Side-chain replacements in a nanobody designed against a DUF6894 protein

The target was a DUF6894 domain-containing protein from Hyphomicrobiales.

Target sequence: MARYFFDVIDGETRIDTVGTECGSPEEARAEAIVTAGEMVRDALRHFRESSEWQMIVRDEERRPFLNLRFSAEPALP

Starting nanobody, numbered sequentially along the chain: DVQLVESGGGLVQPGGSLRLSCAASESISSFLSIAWYRQGPGEQRELVAVIRVTGKINYADSVKGRFTISRDNAKNMVYLLMSNLRPEDTAVYYCNRDDQEPWGQGTQVTVSS

In silico complex, binder last:
Amino acid sequence: MARYFFDVIDGETRIDTVGTECGSPEEARAEAIVTAGEMVRDALRHFRESSEWQMIVRDEERRPFLNLRFSAEPALP
Amino acid sequence: DVQLVESGGGLVQPGGSLRLSCAASESISSFLSIAWYRQGPGEQRELVAVIRVTGKINYADSVKGRFTISRDNAKNMVYLLMSNLRPEDTAVYYCNRDDQEPWGQGTQVTVSS
Repeated sequence: MARYFFDVIDGETRIDTVGTECGSPEEARAEAIVTAGEMVRDALRHFRESSEWQMIVRDEERRPFLNLRFSAEPALP
Repeated sequence: DVQLVESGGGLVQPGGSLRLSCAASESISSFLSIAWYRQGPGEQRELVAVIRVTGKINYADSVKGRFTISRDNAKNMVYLLMSNLRPEDTAVYYCNRDDQEPWGQGTQVTVSS
């Protein structure tokens, strides 16, 4: 078991001070994807401006291990 | 501006129970976590319980087995059910998102005979 931290960047940086325990890096990746999906689905104001939403997954030493990005861009007219 | 308003505190005898409520002005699913903190007289604020957006829950060791955090996403409410209360649980309890300003006024819980 190791603890992973899911920092969010959506116009400002929000540090995950609690973290979550996962049994493997594969579990941490899956947990991060589910977490990001829940937050992006409900974070309407974060996409109002065609902006980007990011999550940086860090290990117990705060080293980045995974970066997730979600964005919305206008399509060609 | 997100507003989180705590309520449900009061005076209770040792061994008693209380349910605290946290009402959010915005969808609680947009935050990484919502947590209950407490601050006793002359003490630093400490984390009591946290519920992450996925539903994962963590408790401080001092309250594990006695306190239960829960949420109702449809009502934008987070709750803390406190059971088997002890005098050392006396504190102002705060609900906060992602450990960030601003903090609410809190709700006082006093456990005494």

All structures and binding effects described here were computed, and none was measured.

The first candidate, S29D in the nanobody's CDR1, left predicted affinity about the same. Ser29 had rested against the target's Asp42. The aspartate kept that contact but brought two negative charges together, and the binder's Ser27 lost its hydrogen bond to Asp42. The starting sequence remained the best design so far.

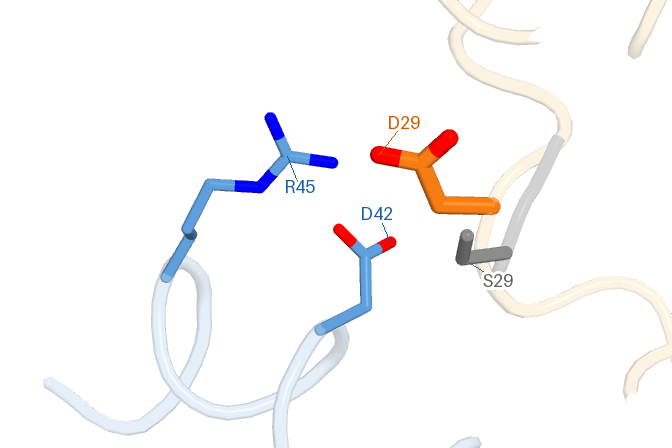
S29D near target Asp42 and Arg45, with the old side chain in gray, the new one in orange and target residues in blue. Here and below, any dashes link polar atoms that lie close in one sampled model; the text goes by what most predictions agree on, which may be fewer bonds.

S29A was predicted to be harmless and was not retained. Alanine lay against the target's Asp42 as serine had, while the binder's Arg52 and Lys56 gained contacts with target Thr20. The serine hydroxyl appeared dispensable.

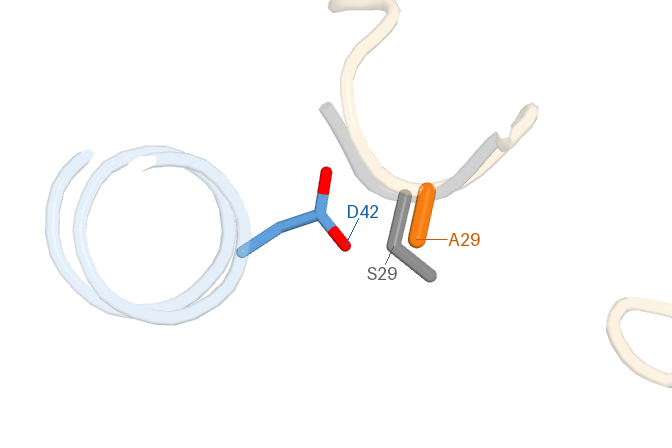
S29A beside target Asp42.

F31D, also in CDR1, was predicted to impair binding. Phe31 had only grazed the target's Arg14 and Met39, yet the variant could not be placed reliably on the target. Such slight contacts did not explain the loss, although the ring may have supported the loop's shape.

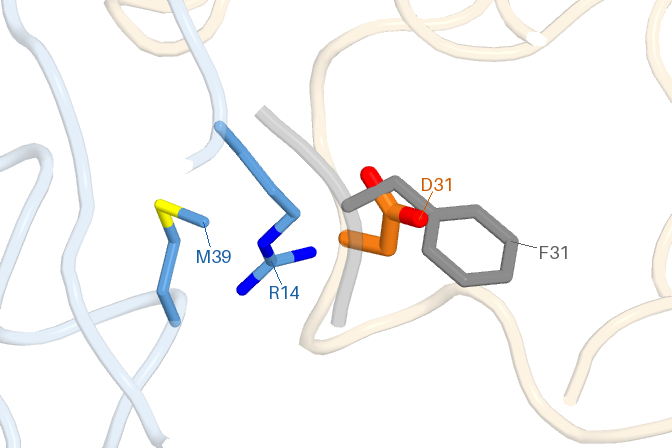
F31D overlaid on the earlier pose, with target Arg14 and Met39.

With S30K, predicted affinity was essentially unchanged. The backbone of Ser30 had formed a hydrogen bond with the target's Asp42, whereas lysine simply leaned against that residue. The added positive charge formed no salt bridge, and serine stayed.

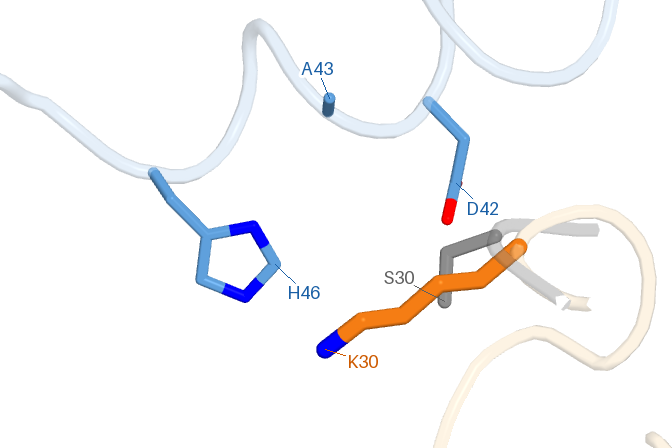
S30K with target Asp42, Ala43 and His46.

The CDR3 replacement D98L gave a poorer predicted binder. Asp98 had made marginal contact with the target's Arg14 and Ile15, and with leucine no dependable binding arrangement emerged. Removing a negative charge near Arg14 may have been responsible.

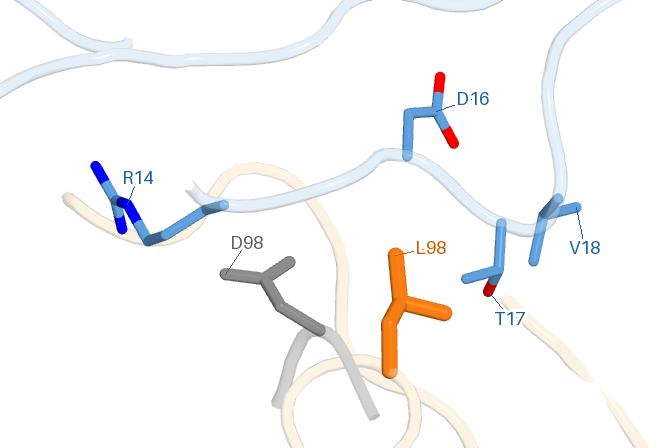
D98L overlaid on the earlier pose, with target Arg14, Asp16, Thr17 and Val18.

E26Y in CDR1 made no appreciable difference to predicted binding and was set aside. Glu26 had just reached the target's Arg45, and tyrosine found no consistent partner, suggesting a position at the fringe of the interface.

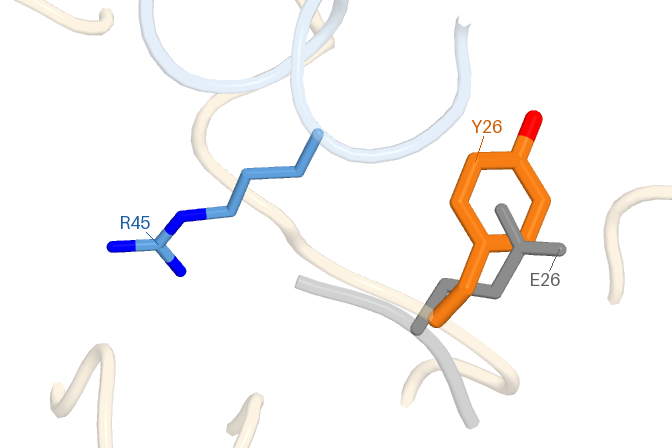
E26Y near target Arg45.

T54G in CDR2 was predicted to improve binding. Thr54 had made a hydrogen bond to Glu31 and pressed against Val34 and Thr35, all on a target helix, and glycine scarcely reached any of them. However, the binder's Lys56 gained a salt bridge with target Glu27, and its Arg97 no longer sat close to the like-charged target Arg14. Removing the branched side chain may have let the nanobody settle more comfortably. This candidate became the best design so far.

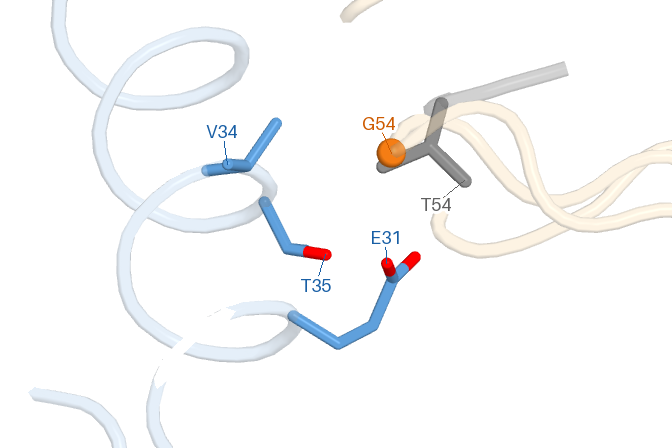
T54G facing target Glu31, Val34 and Thr35.

Predicted affinity was much lower with L32D in CDR1. Leu32 had nestled among the target's Phe6, Val8, Asp16 and Met39, and the variant had no credible bound structure. A short, charged side chain was probably ill suited to this largely hydrophobic patch, particularly with Asp16 nearby.

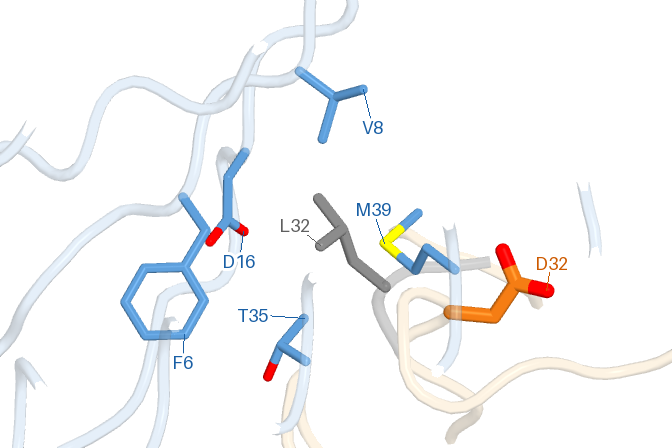
L32D overlaid on the earlier pose, with target Phe6, Val8, Asp16 and Met39.

L32I was expected to be a weaker binder. Isoleucine touched the same target residues as leucine, so the contacts alone did not account for the difference. Its branch point lies nearer the backbone, which may have made for a poorer fit despite similar hydrophobicity. Leucine was kept.

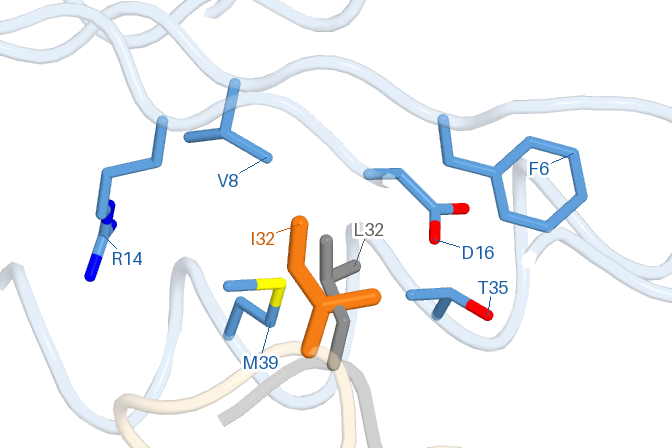
L32I among target Phe6, Val8, Asp16 and Met39.

At the next CDR1 position, S33Y was predicted to be helpful. Ser33 had hardly reached the target's Val18, whereas tyrosine lay against it, plausibly covering exposed hydrophobic surface. Elsewhere, the binder's Lys56 gained contact with target Thr20 and its Asp98 formed a salt bridge with target Arg14, although Arg97 again approached that positive charge. The best design so far now carried Tyr33 and Gly54.

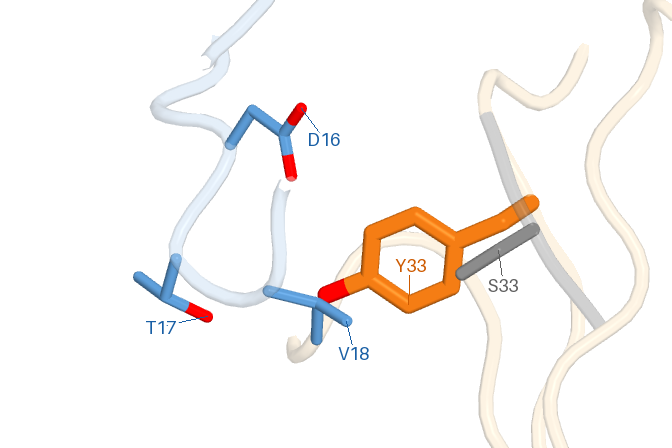
S33Y with target Asp16, Thr17 and Val18.

The CDR2 replacement K56L produced a far poorer predicted binder. Lys56 had lain along the target's Thr20 and Glu31 and formed a salt bridge with Glu27. Leucine touched both glutamates and made a backbone hydrogen bond to Glu31, but could not offset their charge. Other contacts shifted too: the binder's Leu32 traded target Phe6 for Val8, and its Val53 left Met39. This acidic surface seemed to favor a positive partner.

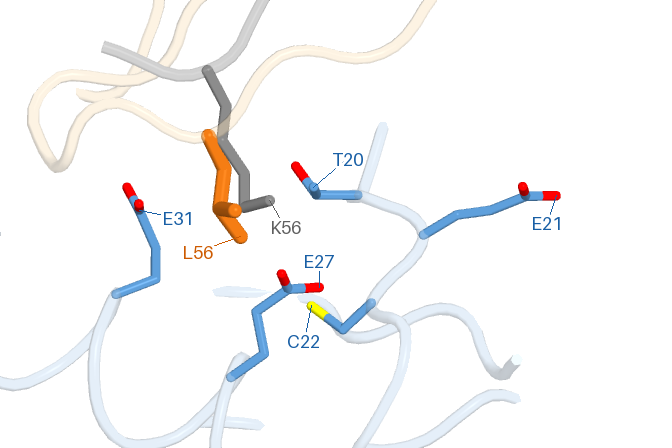
K56L with target Thr20, Glu27 and Glu31.

G54S was expected to be a stronger binder. Where glycine had only skimmed the target helix, serine made a hydrogen bond to Glu31. The binder's Arg52 also gained a salt bridge with Glu31, while giving up a hydrogen bond to the backbone of target Gly19. Serine apparently supplied the hydroxyl of the original threonine without its bulk. It joined Tyr33 in the best design so far.

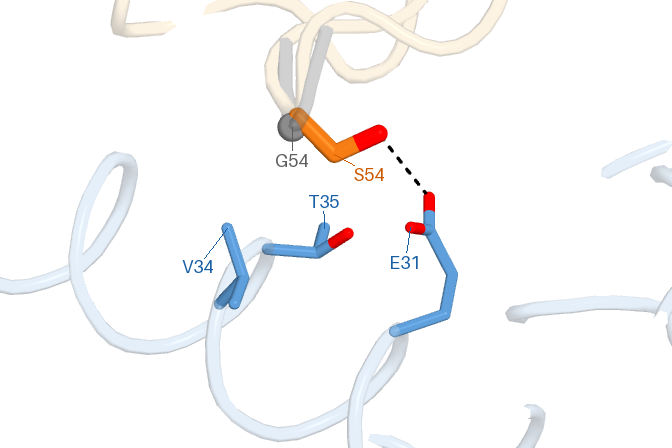
G54S facing target Glu31, Val34 and Thr35.

V53G in CDR2 was predicted to be severely harmful. Val53 had fitted against Thr35, Glu38 and Met39 of the target helix, and glycine retained only a faint contact with Glu38. Trimming this side chain probably left a gap and may also have loosened the loop.

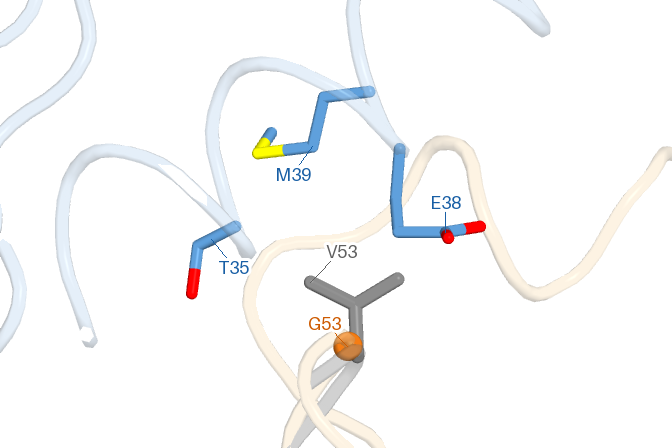
V53G opposite target Thr35, Glu38 and Met39.

Predicted affinity held roughly steady with Q100R in CDR3. Gln100 had brushed the target's Arg14. Arginine formed a salt bridge with target Glu12 but also placed a positive charge beside Arg14, and the attraction and repulsion may have cancelled. The replacement was not carried forward.

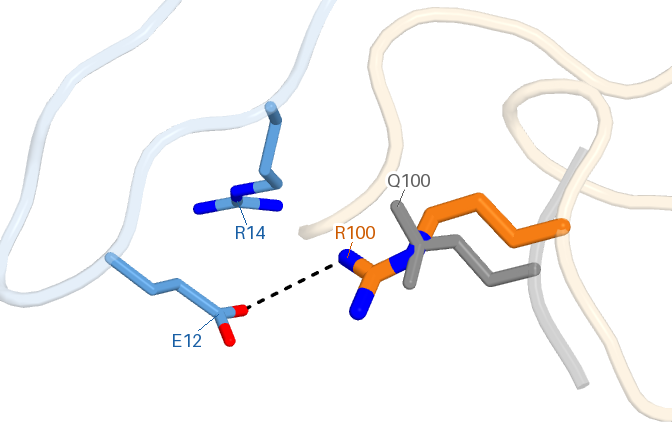
Q100R with target Glu12 and Arg14.

I34M in CDR1 was predicted to be harmless. Neither isoleucine nor methionine made lasting contact with the target. The binder's Leu47 reached target Val18 and its Arg52 regained the bond to the Gly19 backbone, but with no evident benefit, so Ile34 remained.

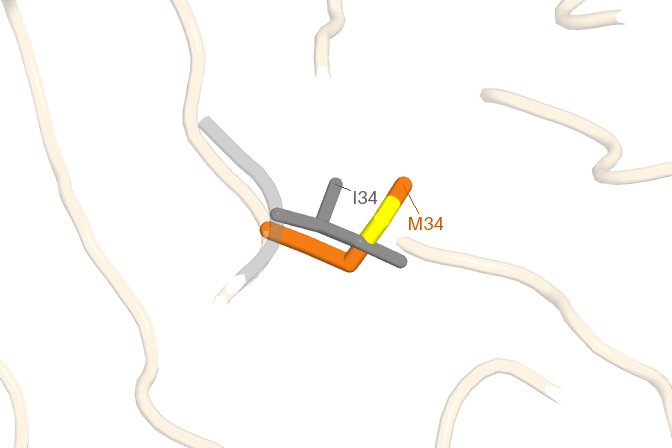
I34M, with no target residue close enough to be drawn.

With L32E, predicted affinity was lower. Glutamate preserved leucine's contacts with the target's Phe6 and Met39 but set a negative charge next to Asp16. The binder's Ser30 lost a backbone hydrogen bond, by then directed to target Arg14, and its Val53 parted from Met39. Glutamate's longer chain may have imitated leucine better than aspartate did, but both acids appeared mismatched here.

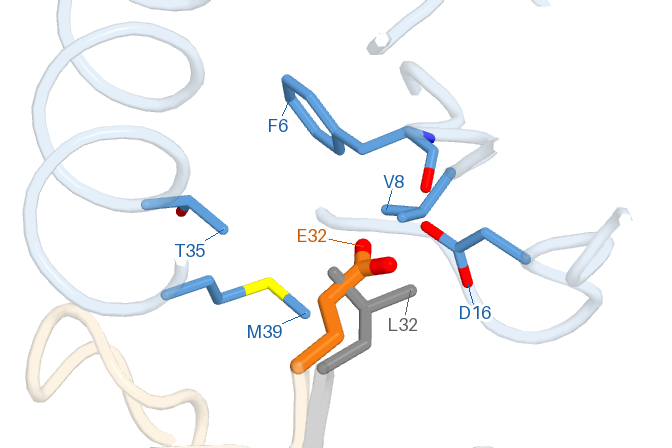
L32E among target Phe6, Val8, Asp16 and Met39.

S54V was predicted to impair binding. Valine touched the target's Glu31, Val34 and Thr35 but could not make serine's hydrogen bond to Glu31. The binder's Val53 lost contact with target Glu38, and new polar contacts from Arg52 and Lys56 did not compensate. Valine is shaped like threonine, which reinforced the inference that branched side chains crowded this position.

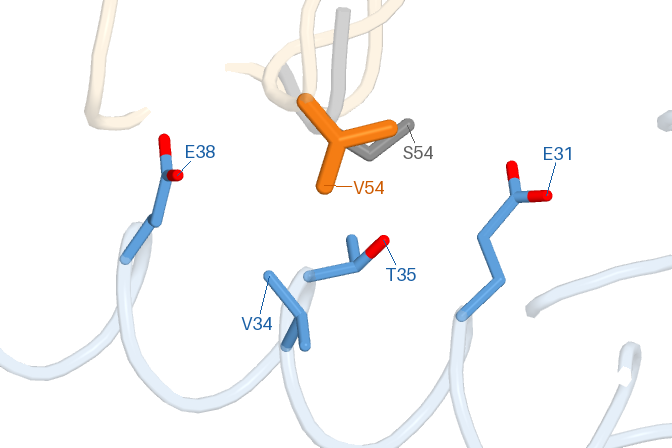
S54V facing target Glu31, Val34, Thr35 and Glu38.

R52Y in CDR2 was expected to be a much weaker binder. Arg52 had formed salt bridges with the target's Asp16 and Glu31 while resting on Thr20. Tyrosine touched Asp16 and made hydrogen bonds to it and to the Gly19 backbone, but a neutral hydroxyl was apparently a poor substitute for a positive charge between acidic residues.

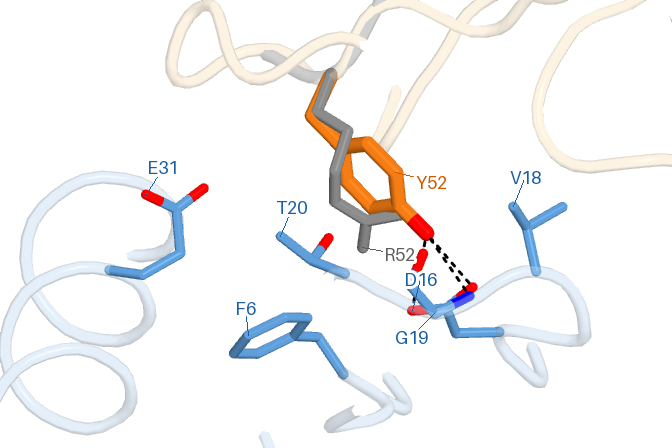
R52Y with target Asp16, Gly19, Thr20 and Glu31.

R52W was predicted to be very harmful. Tryptophan spread over the target's Phe6, Asp16, Gly19 and Thr20, and the binder's Leu47 reached target Val18, but arginine's salt bridges were gone. As with tyrosine, aromatic contact did not seem to make up for the missing charge.

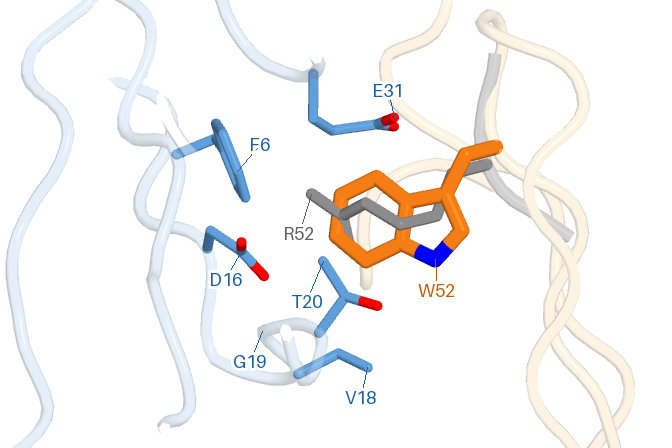
R52W with target Phe6, Asp16, Gly19, Thr20 and Glu31.

The best design overall was S33Y/T54S, with Ser54 reached by way of glycine. It was a far better predicted binder than the starting nanobody, and its interface was modelled with confidence.

Final sequence: DVQLVESGGGLVQPGGSLRLSCAASESISSFLYIAWYRQGPGEQRELVAVIRVSGKINYADSVKGRFTISRDNAKNMVYLLMSNLRPEDTAVYYCNRDDQEPWGQGTQVTVSS

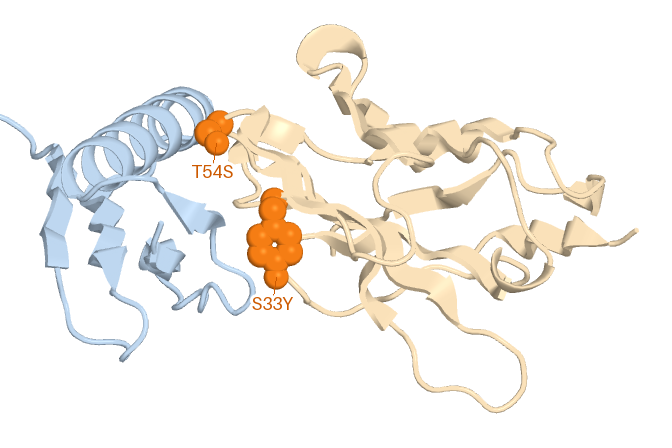
The final complex, with the target in pale blue, the binder in pale orange and the side chains that differ from the start as orange spheres.

Against this target, the predictions favored hydrophobic contacts combined with well-placed charges. The nonpolar part called for leucine at binder position 32, against the target's Phe6 and Met39, and valine at 53, against Thr35, Glu38 and Met39. Tyrosine at 33 joined the binder's Val50 in covering target Val18. The charged part called for arginine at 52, between the target's Asp16 and Glu31, lysine at 56, near Glu27 and Glu31, and aspartate at 98, opposite Arg14. Position 54 did best with a small, unbranched hydrogen-bond donor facing target Glu31, and Phe31 of the binder was worth preserving despite its slight contact.

The predictions argued against acids at binder positions 31 and 32, isoleucine at 32, glycine at 53, branched side chains at 54, and aromatic or aliphatic substitutes for the charges at 52, 56 and 98. Positions 26, 29, 30, 34 and 100 tolerated the replacements tried but offered no predicted gain.